# Mutating a minibinder against the toxin RelE

The target is the addiction module toxin RelE from Pseudomonadota.

Target sequence: MQVYKTKWFARWADKEGVADPALWAAVGEMNSGLIDANLGGHVYKKRVGIDGRGKSGGLRTLLAFRVGDRAYFVYGFAKNERANVSTKELQALKLLAAQLLGYDARTLAKALAAGELYEVESDE

Starting binder sequence: NNLSPEEKEMEYLMEIEDTAMALLKLKEGSTKEHLADVEKNSKSEEKKERMRVSAKRQLAEVARKRKILRELVQ

Backbone model:
Amino acid sequence: MQVYKTKWFARWADKEGVADPALWAAVGEMNSGLIDANLGGHVYKKRVGIDGRGKSGGLRTLLAFRVGDRAYFVYGFAKNERANVSTKELQALKLLAAQLLGYDARTLAKALAAGELYEVESDE
Amino acid sequence: NNLSPEEKEMEYLMEIEDTAMALLKLKEGSTKEHLADVEKNSKSEEKKERMRVSAKRQLAEVARKRKILRELVQ
Repeated sequence: MQVYKTKWFARWADKEGVADPALWAAVGEMNSGLIDANLGGHVYKKRVGIDGRGKSGGLRTLLAFRVGDRAYFVYGFAKNERANVSTKELQALKLLAAQLLGYDARTLAKALAAGELYEVESDE
Repeated sequence: NNLSPEEKEMEYLMEIEDTAMALLKLKEGSTKEHLADVEKNSKSEEKKERMRVSAKRQLAEVARKRKILRELVQ
């Protein structure tokens, strides 16, 4: 399994305190079928808690694409900011997912080198 | 800040659009570089022609996706 995050998500996650181990744990749960919603177009919604902060005050909603053995974290929000994404936002996210679906190894390497994608590092 | 719900949605849409456009530009560049590499280094005219056809198709798809993305945000 290879896990990536966009530049925007990386900045958001750093600000919100969502560290790479939490993202790996979220992918593991999603691989076991523990998702909060399948939004179509390979876009999945997953709620995560922040390092023992409790149930509702520490929840973050993550939007991820899963394709083959790759996952991409592309968007996120705190529960108290938003309940869901808008229809237009979801349409745009599905277009983004379709682009990542078409990425070969050469293009992925360029995206990493350009700083548009980052690897989510495993502790293991 | 004093952003309305519509203004916040527009900010998020613009960020998603910016990311998608950057990723399309990277695909465009990767396709052009791959074609140039094959043109320069391959001894096979058949391989060069296959790559030209593939690259033309890939670049047309990039252009199509750009148009759809712009229309969605506008």

All structures and outcomes here are computed predictions, not measurements, and real binding may differ.

## 1. p.Ala22Asn

Problem: What does p.Ala22Asn, a polar substitution in the binder's first helix, do to the starting design?

Solution: Predicted affinity is about the same, so the starting design remains the baseline. The binder's Ala22 rests against target Glu116. Asparagine keeps that contact and adds a hydrogen bond, whose benefit may be offset by the cost of displacing water from both side chains.

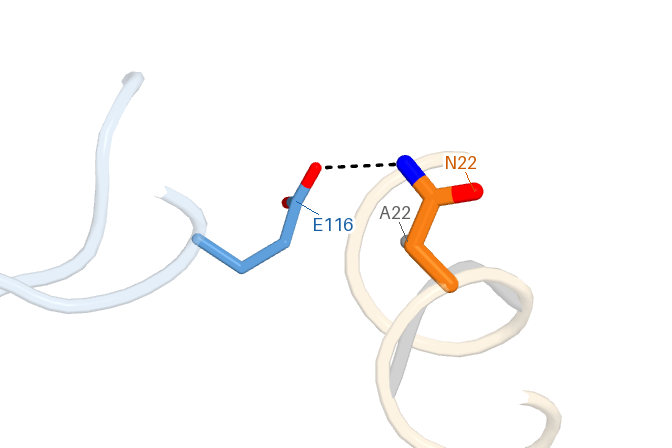
The p.Ala22Asn mutation beside target Glu116, with the old side chain gray, the new one orange and the target residue blue. Each close-up shows one of several predicted models, with close polar atoms joined by dashes; the discussion ignores those that don't recur across predictions.

## 2. p.Leu13Phe and p.Ser30Leu

Problem: How does the first helix respond to the added hydrophobic bulk of p.Leu13Phe and p.Ser30Leu?

Solution: Predicted affinity falls sharply, and both mutations are dropped. Phe13 touches target Lys88 and Glu89 as leucine does, but Leu30 lacks the hydroxyl that bonds serine to target Thr107. The binder's Leu23 also loses its packing and backbone hydrogen bond with target Tyr103. Either mutation could be responsible.

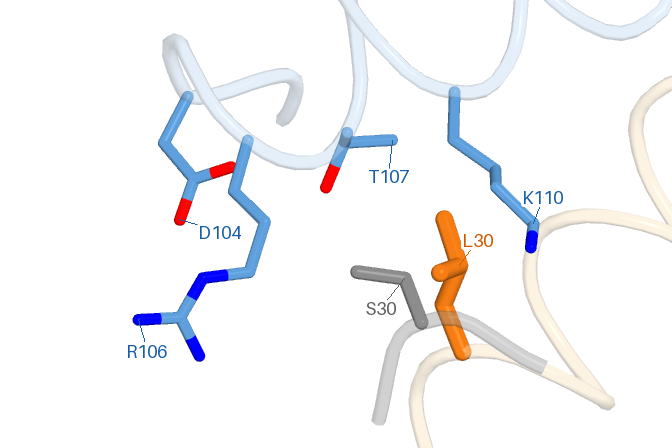
The p.Ser30Leu mutation with target Asp104, Arg106, Thr107 and Lys110.

## 3. p.Leu23Gln

Problem: What happens when p.Leu23Gln puts an amide midway along the first helix?

Solution: Predicted affinity rises, and this mutant becomes the baseline. Gln23 preserves leucine's contacts with target Leu100 and Tyr103, including the backbone hydrogen bond to Tyr103. It also reaches target Leu96, while its side chain hydrogen-bonds to Tyr103 and the backbone of Glu116. Glutamine probably suits this site because its stem can lie against the leucines while its tip finds polar partners.

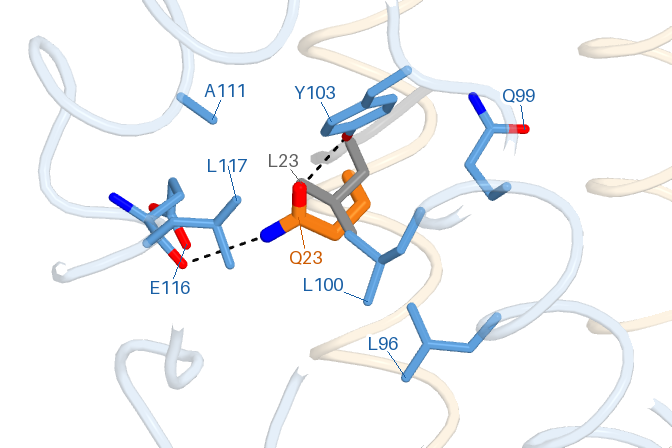
The p.Leu23Gln mutation among target Leu96, Leu100, Tyr103 and Glu116.

## 4. p.Leu69Tyr

Problem: How does an aromatic ring fare on the second helix, with p.Leu69Tyr?

Solution: The mutation is expected to hurt, so Leu69 stays. Tyrosine retains leucine's contacts with target Ala92 and Leu95, reaches Leu96, and hydrogen-bonds to the backbones of Ala92 and Leu96. However, the binder's Ala20 and Gln23 lose touch with Leu96, and its Lys27 with target Gln99. The ring may gain its contacts at the first helix's expense.

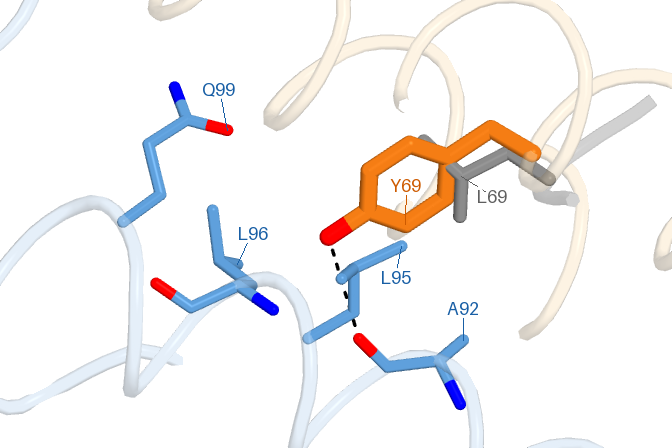
The p.Leu69Tyr mutation with target Ala92, Leu95, Leu96 and Gln99.

## 5. p.Gln23Asp

Problem: What does a short, acidic side chain do in p.Gln23Asp?

Solution: The modelled interface deteriorates severely, and Gln23 is retained. The binder can no longer be placed reliably on the target. Aspartate is probably too short to reproduce glutamine's hydrogen bonds, and it would bring a negative charge close to target Leu96, Leu100 and Glu116.

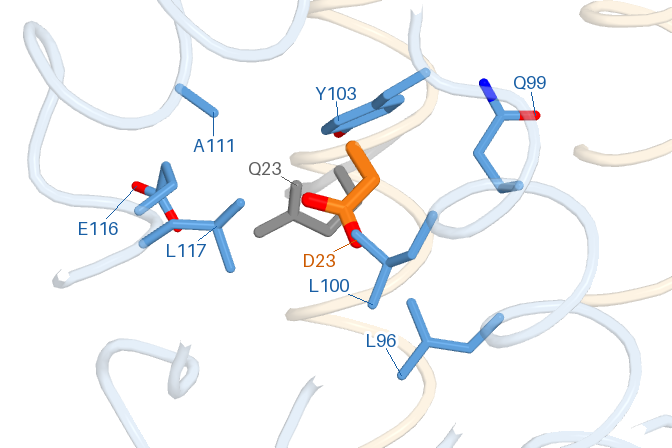
The p.Gln23Asp mutation with target Leu96, Leu100, Tyr103 and Glu116.

## 6. p.Gln23Lys

Problem: What about a long, basic side chain at the same position, p.Gln23Lys?

Solution: This is predicted to impair binding greatly, and the baseline stands. Again, no dependable bound arrangement emerges. Lysine has ample reach, so length alone is unlikely to explain both results. More plausibly, the target's leucines make a poor environment for either charge.

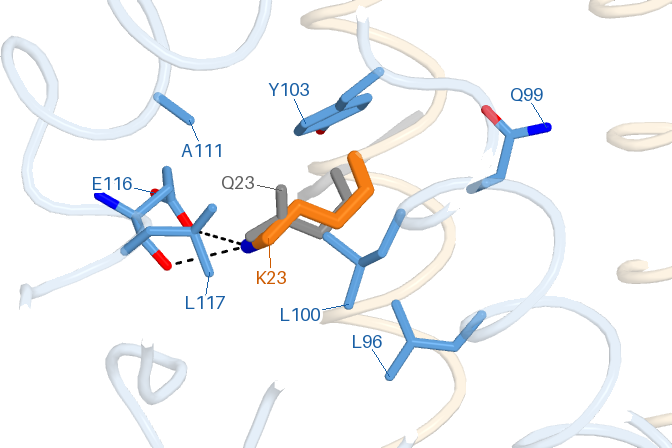
The p.Gln23Lys mutation with target Leu96, Leu100, Tyr103 and Glu116.

## 7. p.Lys27Ser

Problem: One helical turn along, what comes of shortening a lysine with p.Lys27Ser?

Solution: Predicted affinity holds level, and Lys27 stays. The binder's lysine leans on target Gln99, whereas serine hydrogen-bonds to it. One modest interaction seems to replace another, suggesting that the positive charge matters little here.

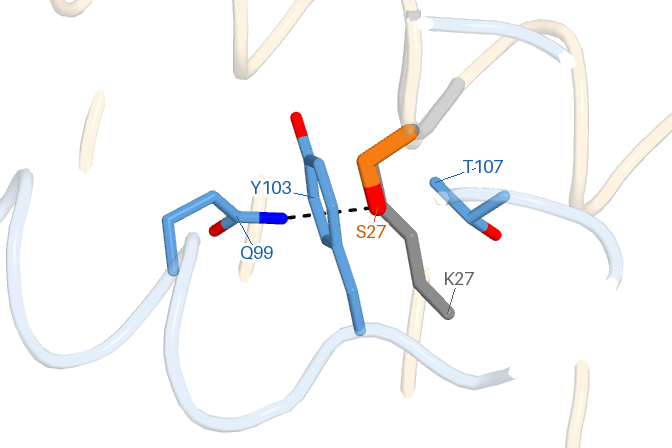
The p.Lys27Ser mutation near target Gln99, Tyr103 and Thr107.

## 8. p.Ser30Gln

Problem: How does a longer polar residue, p.Ser30Gln, compare with the binder's serine?

Solution: The mutant is inferior by the score and is set aside. Glutamine still hydrogen-bonds to target Thr107 and touches Lys110, and now meets Arg106 too. Meanwhile, the salt bridge from the binder's Asp37 to Arg106 disappears. Serine may be preferable because it bonds to Thr107 without disturbing that neighbouring pair.

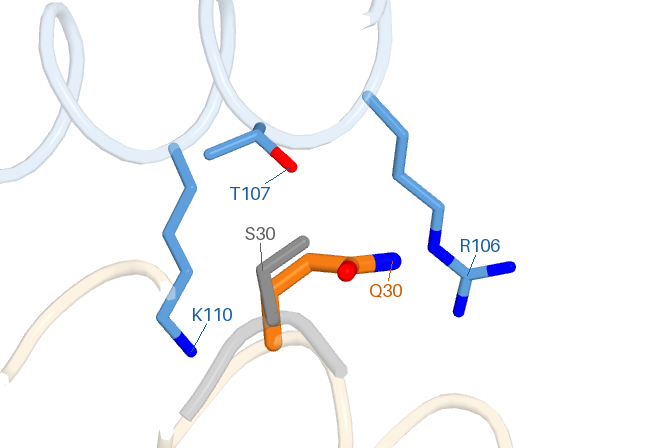
The p.Ser30Gln mutation beside target Arg106, Thr107 and Lys110.

## 9. p.Tyr12Arg and p.Leu13Arg

Problem: What follows when p.Tyr12Arg and p.Leu13Arg add positive charge early in the first helix?

Solution: Predicted affinity falls steeply, and neither is kept. Where Tyr12 rests against target Arg82, Arg12 brings like charges together, although it also forms a salt bridge with target Glu89. Arg13 gives up leucine's contact with target Lys88 and only grazes Glu89. Repulsion and lost packing could both contribute.

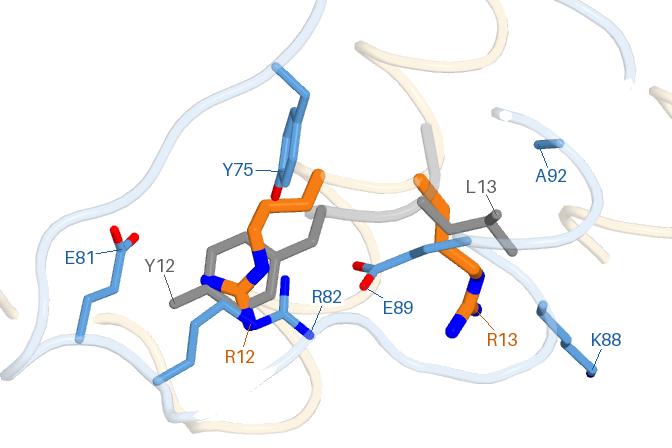
The p.Tyr12Arg and p.Leu13Arg mutations with target Tyr75, Arg82, Lys88 and Glu89.

## 10. p.Ile16Val

Problem: Does removing one carbon from the first helix, through p.Ile16Val, make a difference?

Solution: It is predicted to impair binding, so Ile16 remains. Isoleucine fits among target Tyr75, Glu89, Ala92 and Leu93. Valine no longer reaches Glu89, though it keeps the other contacts, and probably fills this largely hydrophobic patch less completely.

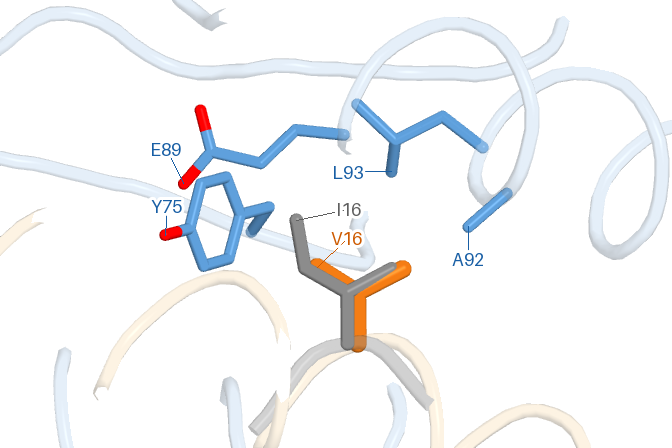
The p.Ile16Val mutation among target Tyr75, Glu89, Ala92 and Leu93.

## 11. p.Ile16Ser

Problem: What if the same position becomes small and polar, with p.Ile16Ser?

Solution: The modelled interface deteriorates drastically, and the mutant is discarded. Its placement on the target is too uncertain for contacts to be read. Taken with valine, this suggests that binder position 16 depends on nonpolar bulk to cover target Tyr75, Ala92 and Leu93.

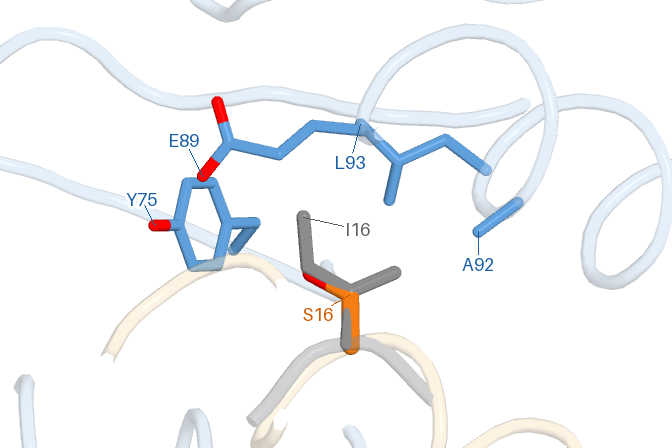
The p.Ile16Ser mutation with target Tyr75, Glu89, Ala92 and Leu93.

## 12. p.Leu13His and p.Glu15Tyr

Problem: How do the rings introduced by p.Leu13His and p.Glu15Tyr suit the first helix?

Solution: The pair is expected to hurt badly and is not carried forward. Tyr15 keeps glutamate's contact with target Trp8, reaches Leu96 and hydrogen-bonds to the backbone of Val74. His13, however, leaves target Lys88 and Glu89 without finding a stable partner, and the binder's Tyr12 parts from target Arg82. These losses may outweigh the gains, but neither mutation is tested alone.

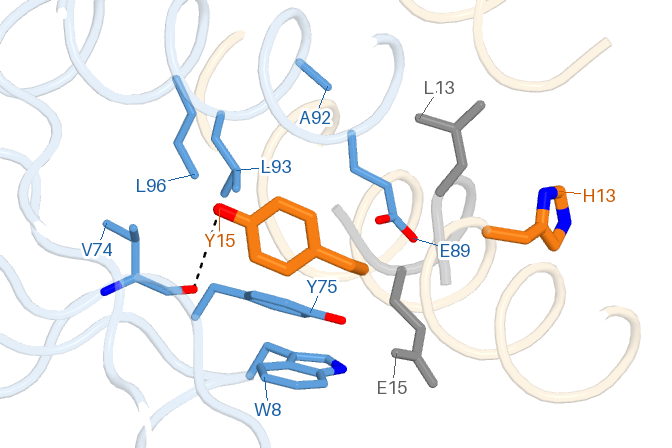
The p.Leu13His and p.Glu15Tyr mutations with target Trp8, Val74, Glu89 and Leu96.

## 13. p.Thr19Tyr and p.Glu33Asp

Problem: What results from enlarging one first-helix residue and shortening another, with p.Thr19Tyr and p.Glu33Asp?

Solution: Predicted affinity falls, leaving the baseline in place. Asp33 preserves the salt bridge to target Lys110. Tyr19 keeps threonine's contacts with target Thr6 and Leu96 and bonds to the backbone of Glu116. The binder's Gln23 switches from that backbone to the Glu116 side chain and stops packing against target Tyr103. Tyrosine may be competing with glutamine, though an effect of Asp33 cannot be excluded.

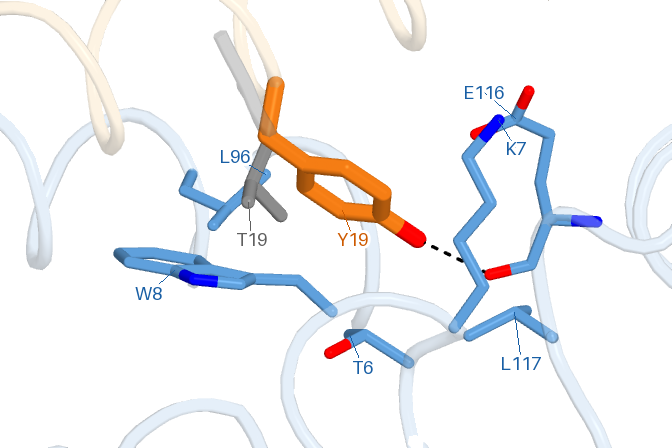
The p.Thr19Tyr mutation near target Thr6, Leu96 and Glu116.

## 14. p.Glu9Lys

Problem: What does reversing a charge near the binder's N-terminus, p.Glu9Lys, do?

Solution: The modelled interface is about as good as before, and Glu9 stays. In the baseline, glutamate only brushes target Ser86 and Glu89, and lysine makes similarly faint contact with Glu89. The position seems too peripheral for its charge to count.

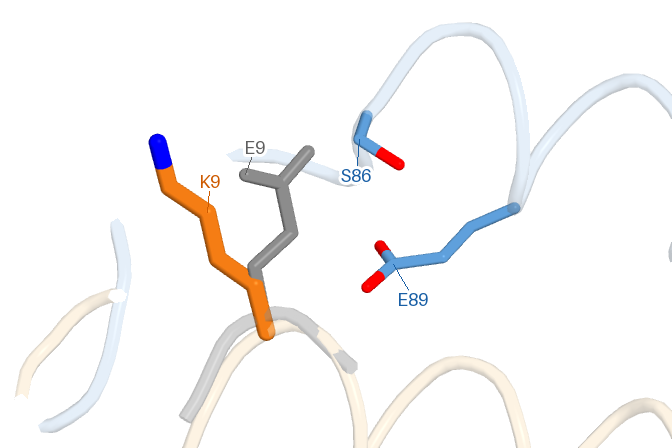
The p.Glu9Lys mutation near target Ser86 and Glu89.

## 15. p.Asp37Gln

Problem: At the other end of that helix, what is the effect of removing a charge with p.Asp37Gln?

Solution: The mutant is roughly tied by the score, so Asp37 is retained. Its salt bridge with target Arg106 becomes a hydrogen bond from glutamine. A neutral acceptor apparently serves this arginine about as well as an acid.

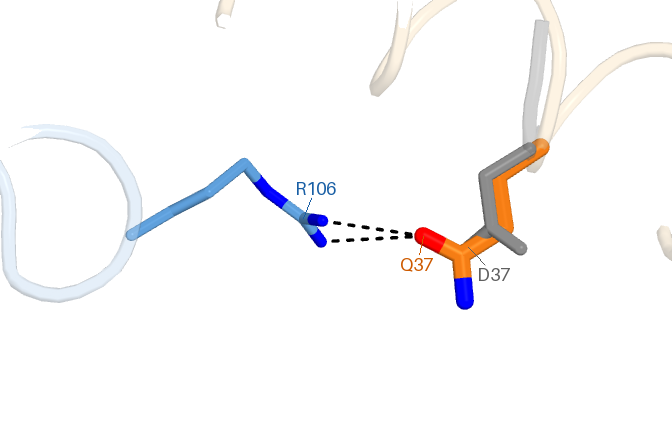
The p.Asp37Gln mutation beside target Arg106.

## 16. p.Glu17Val and p.Leu26Val

Problem: How does the first helix fare with two valines, p.Glu17Val and p.Leu26Val?

Solution: The modelled interface improves, and both join Gln23 in the baseline. Glu17 has no lasting target partner, and Val17 only skims target Ala92. Val26 touches target Lys110, Ala111 and Glu116, just as leucine does. Elsewhere, the binder's Tyr12 gains a hydrogen bond to target Glu81, and its Glu15 packs against and bonds to target Tyr75. The valines' own contacts do not explain the gain, and neither can be credited alone.

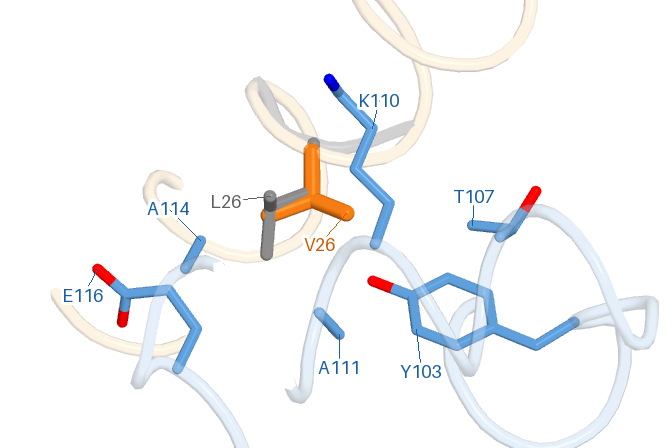
The p.Leu26Val mutation among target Lys110, Ala111 and Glu116.

## 17. p.Leu13Arg and p.Gln23Tyr

Problem: What do p.Leu13Arg and p.Gln23Tyr do to this new baseline?

Solution: They are predicted to impair binding and are dropped. Arg13 retains leucine's neighbours but places its positive charge near target Lys88. Tyr23 spreads farther than glutamine, reaching target Thr6, Lys7 and Leu117, yet lacks the side-chain hydrogen bond to Tyr103. The binder's Glu15 also loses target Tyr75, and its Thr19 loses Thr6. Repulsion, crowding or both may be responsible.

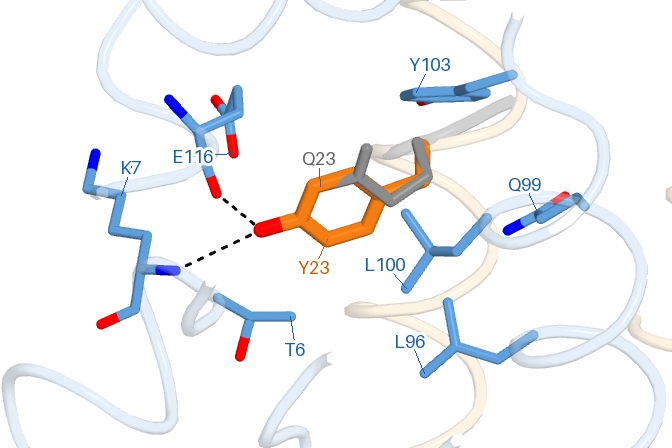
The p.Gln23Tyr mutation with target Thr6, Lys7, Leu96, Tyr103 and Glu116.

## 18. p.Glu9Asp and p.Ala22Leu

Problem: What comes of pairing a shorter acid, p.Glu9Asp, with a larger hydrophobic residue, p.Ala22Leu?

Solution: Predicted affinity hardly moves, and neither is adopted. Asp9, like glutamate, makes only glancing contact with target Glu89. Leu22 sits more fully against target Glu116 than alanine does, while the binder's Glu15 loses its packing with target Tyr75. As in the earlier single mutants, positions 9 and 22 appear tolerant.

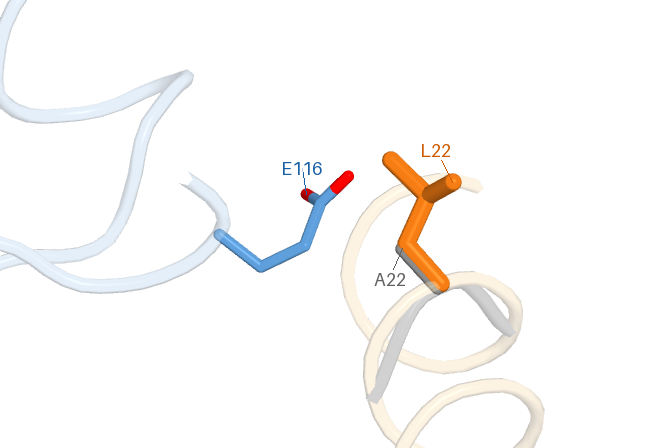
The p.Ala22Leu mutation beside target Glu116.

## 19. p.Tyr12Gly and p.Gln23His

Problem: What happens when p.Tyr12Gly removes one ring from the binder and p.Gln23His adds another?

Solution: Little net change in binding is expected, and the baseline stands. Gly12 loses tyrosine's hydrogen bond to target Glu81 and most of its contact with Arg82. His23 reproduces glutamine's hydrogen bonds to target Tyr103 and the Glu116 backbone, with extra packing against Glu116 and Leu117. Histidine, polar and often neutral, looks like a reasonable substitute, although a gain at one position could mask a loss at the other.

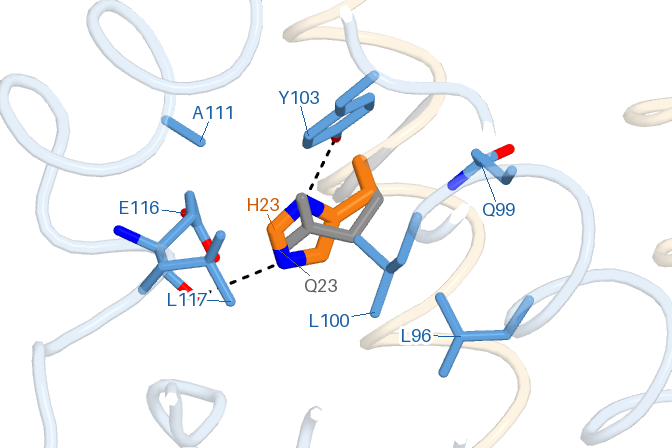
The p.Gln23His mutation among target Leu96, Leu100, Tyr103, Glu116 and Leu117.

## What RelE wants from a binder

The best design overall carries p.Glu17Val, p.Leu23Gln and p.Leu26Val, and it is far superior to the start by the score, with a confidently predicted interface.

Final binder sequence: NNLSPEEKEMEYLMEIVDTAMAQLKVKEGSTKEHLADVEKNSKSEEKKERMRVSAKRQLAEVARKRKILRELVQ

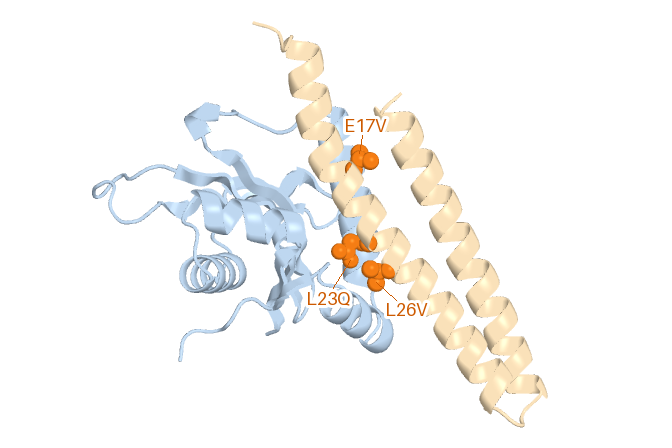
The whole final complex, with the target pale blue, the binder pale orange and the side chains that differ from the start as orange spheres.

The predictions favor an interface carried by the binder's first helix, with the clearest demands at positions 16 and 23. Position 16 does best with isoleucine's nonpolar bulk against target Tyr75, Ala92 and Leu93. Position 23 favors an uncharged polar residue, glutamine or possibly histidine, that lies along target Leu96 and Leu100 while bonding to Tyr103 and the Glu116 backbone.

Around these, the models prefer a small serine at binder position 30, bonding to target Thr107, and leucine at 69 on the second helix, against target Ala92 and Leu95. The binder's Leu13 seems worth keeping, since every mutant replacing it fares worse, though each also carries another mutation. Valines at 17 and 26 are favored as a pair, while positions 9, 22, 27 and 37 tolerate the alternatives tried.

The predictions argue against a charge at binder position 23, a smaller residue at 16 and, more tentatively, arginines facing target Arg82 and Lys88. They also discourage larger side chains that gain contacts of their own while costing other binder residues theirs.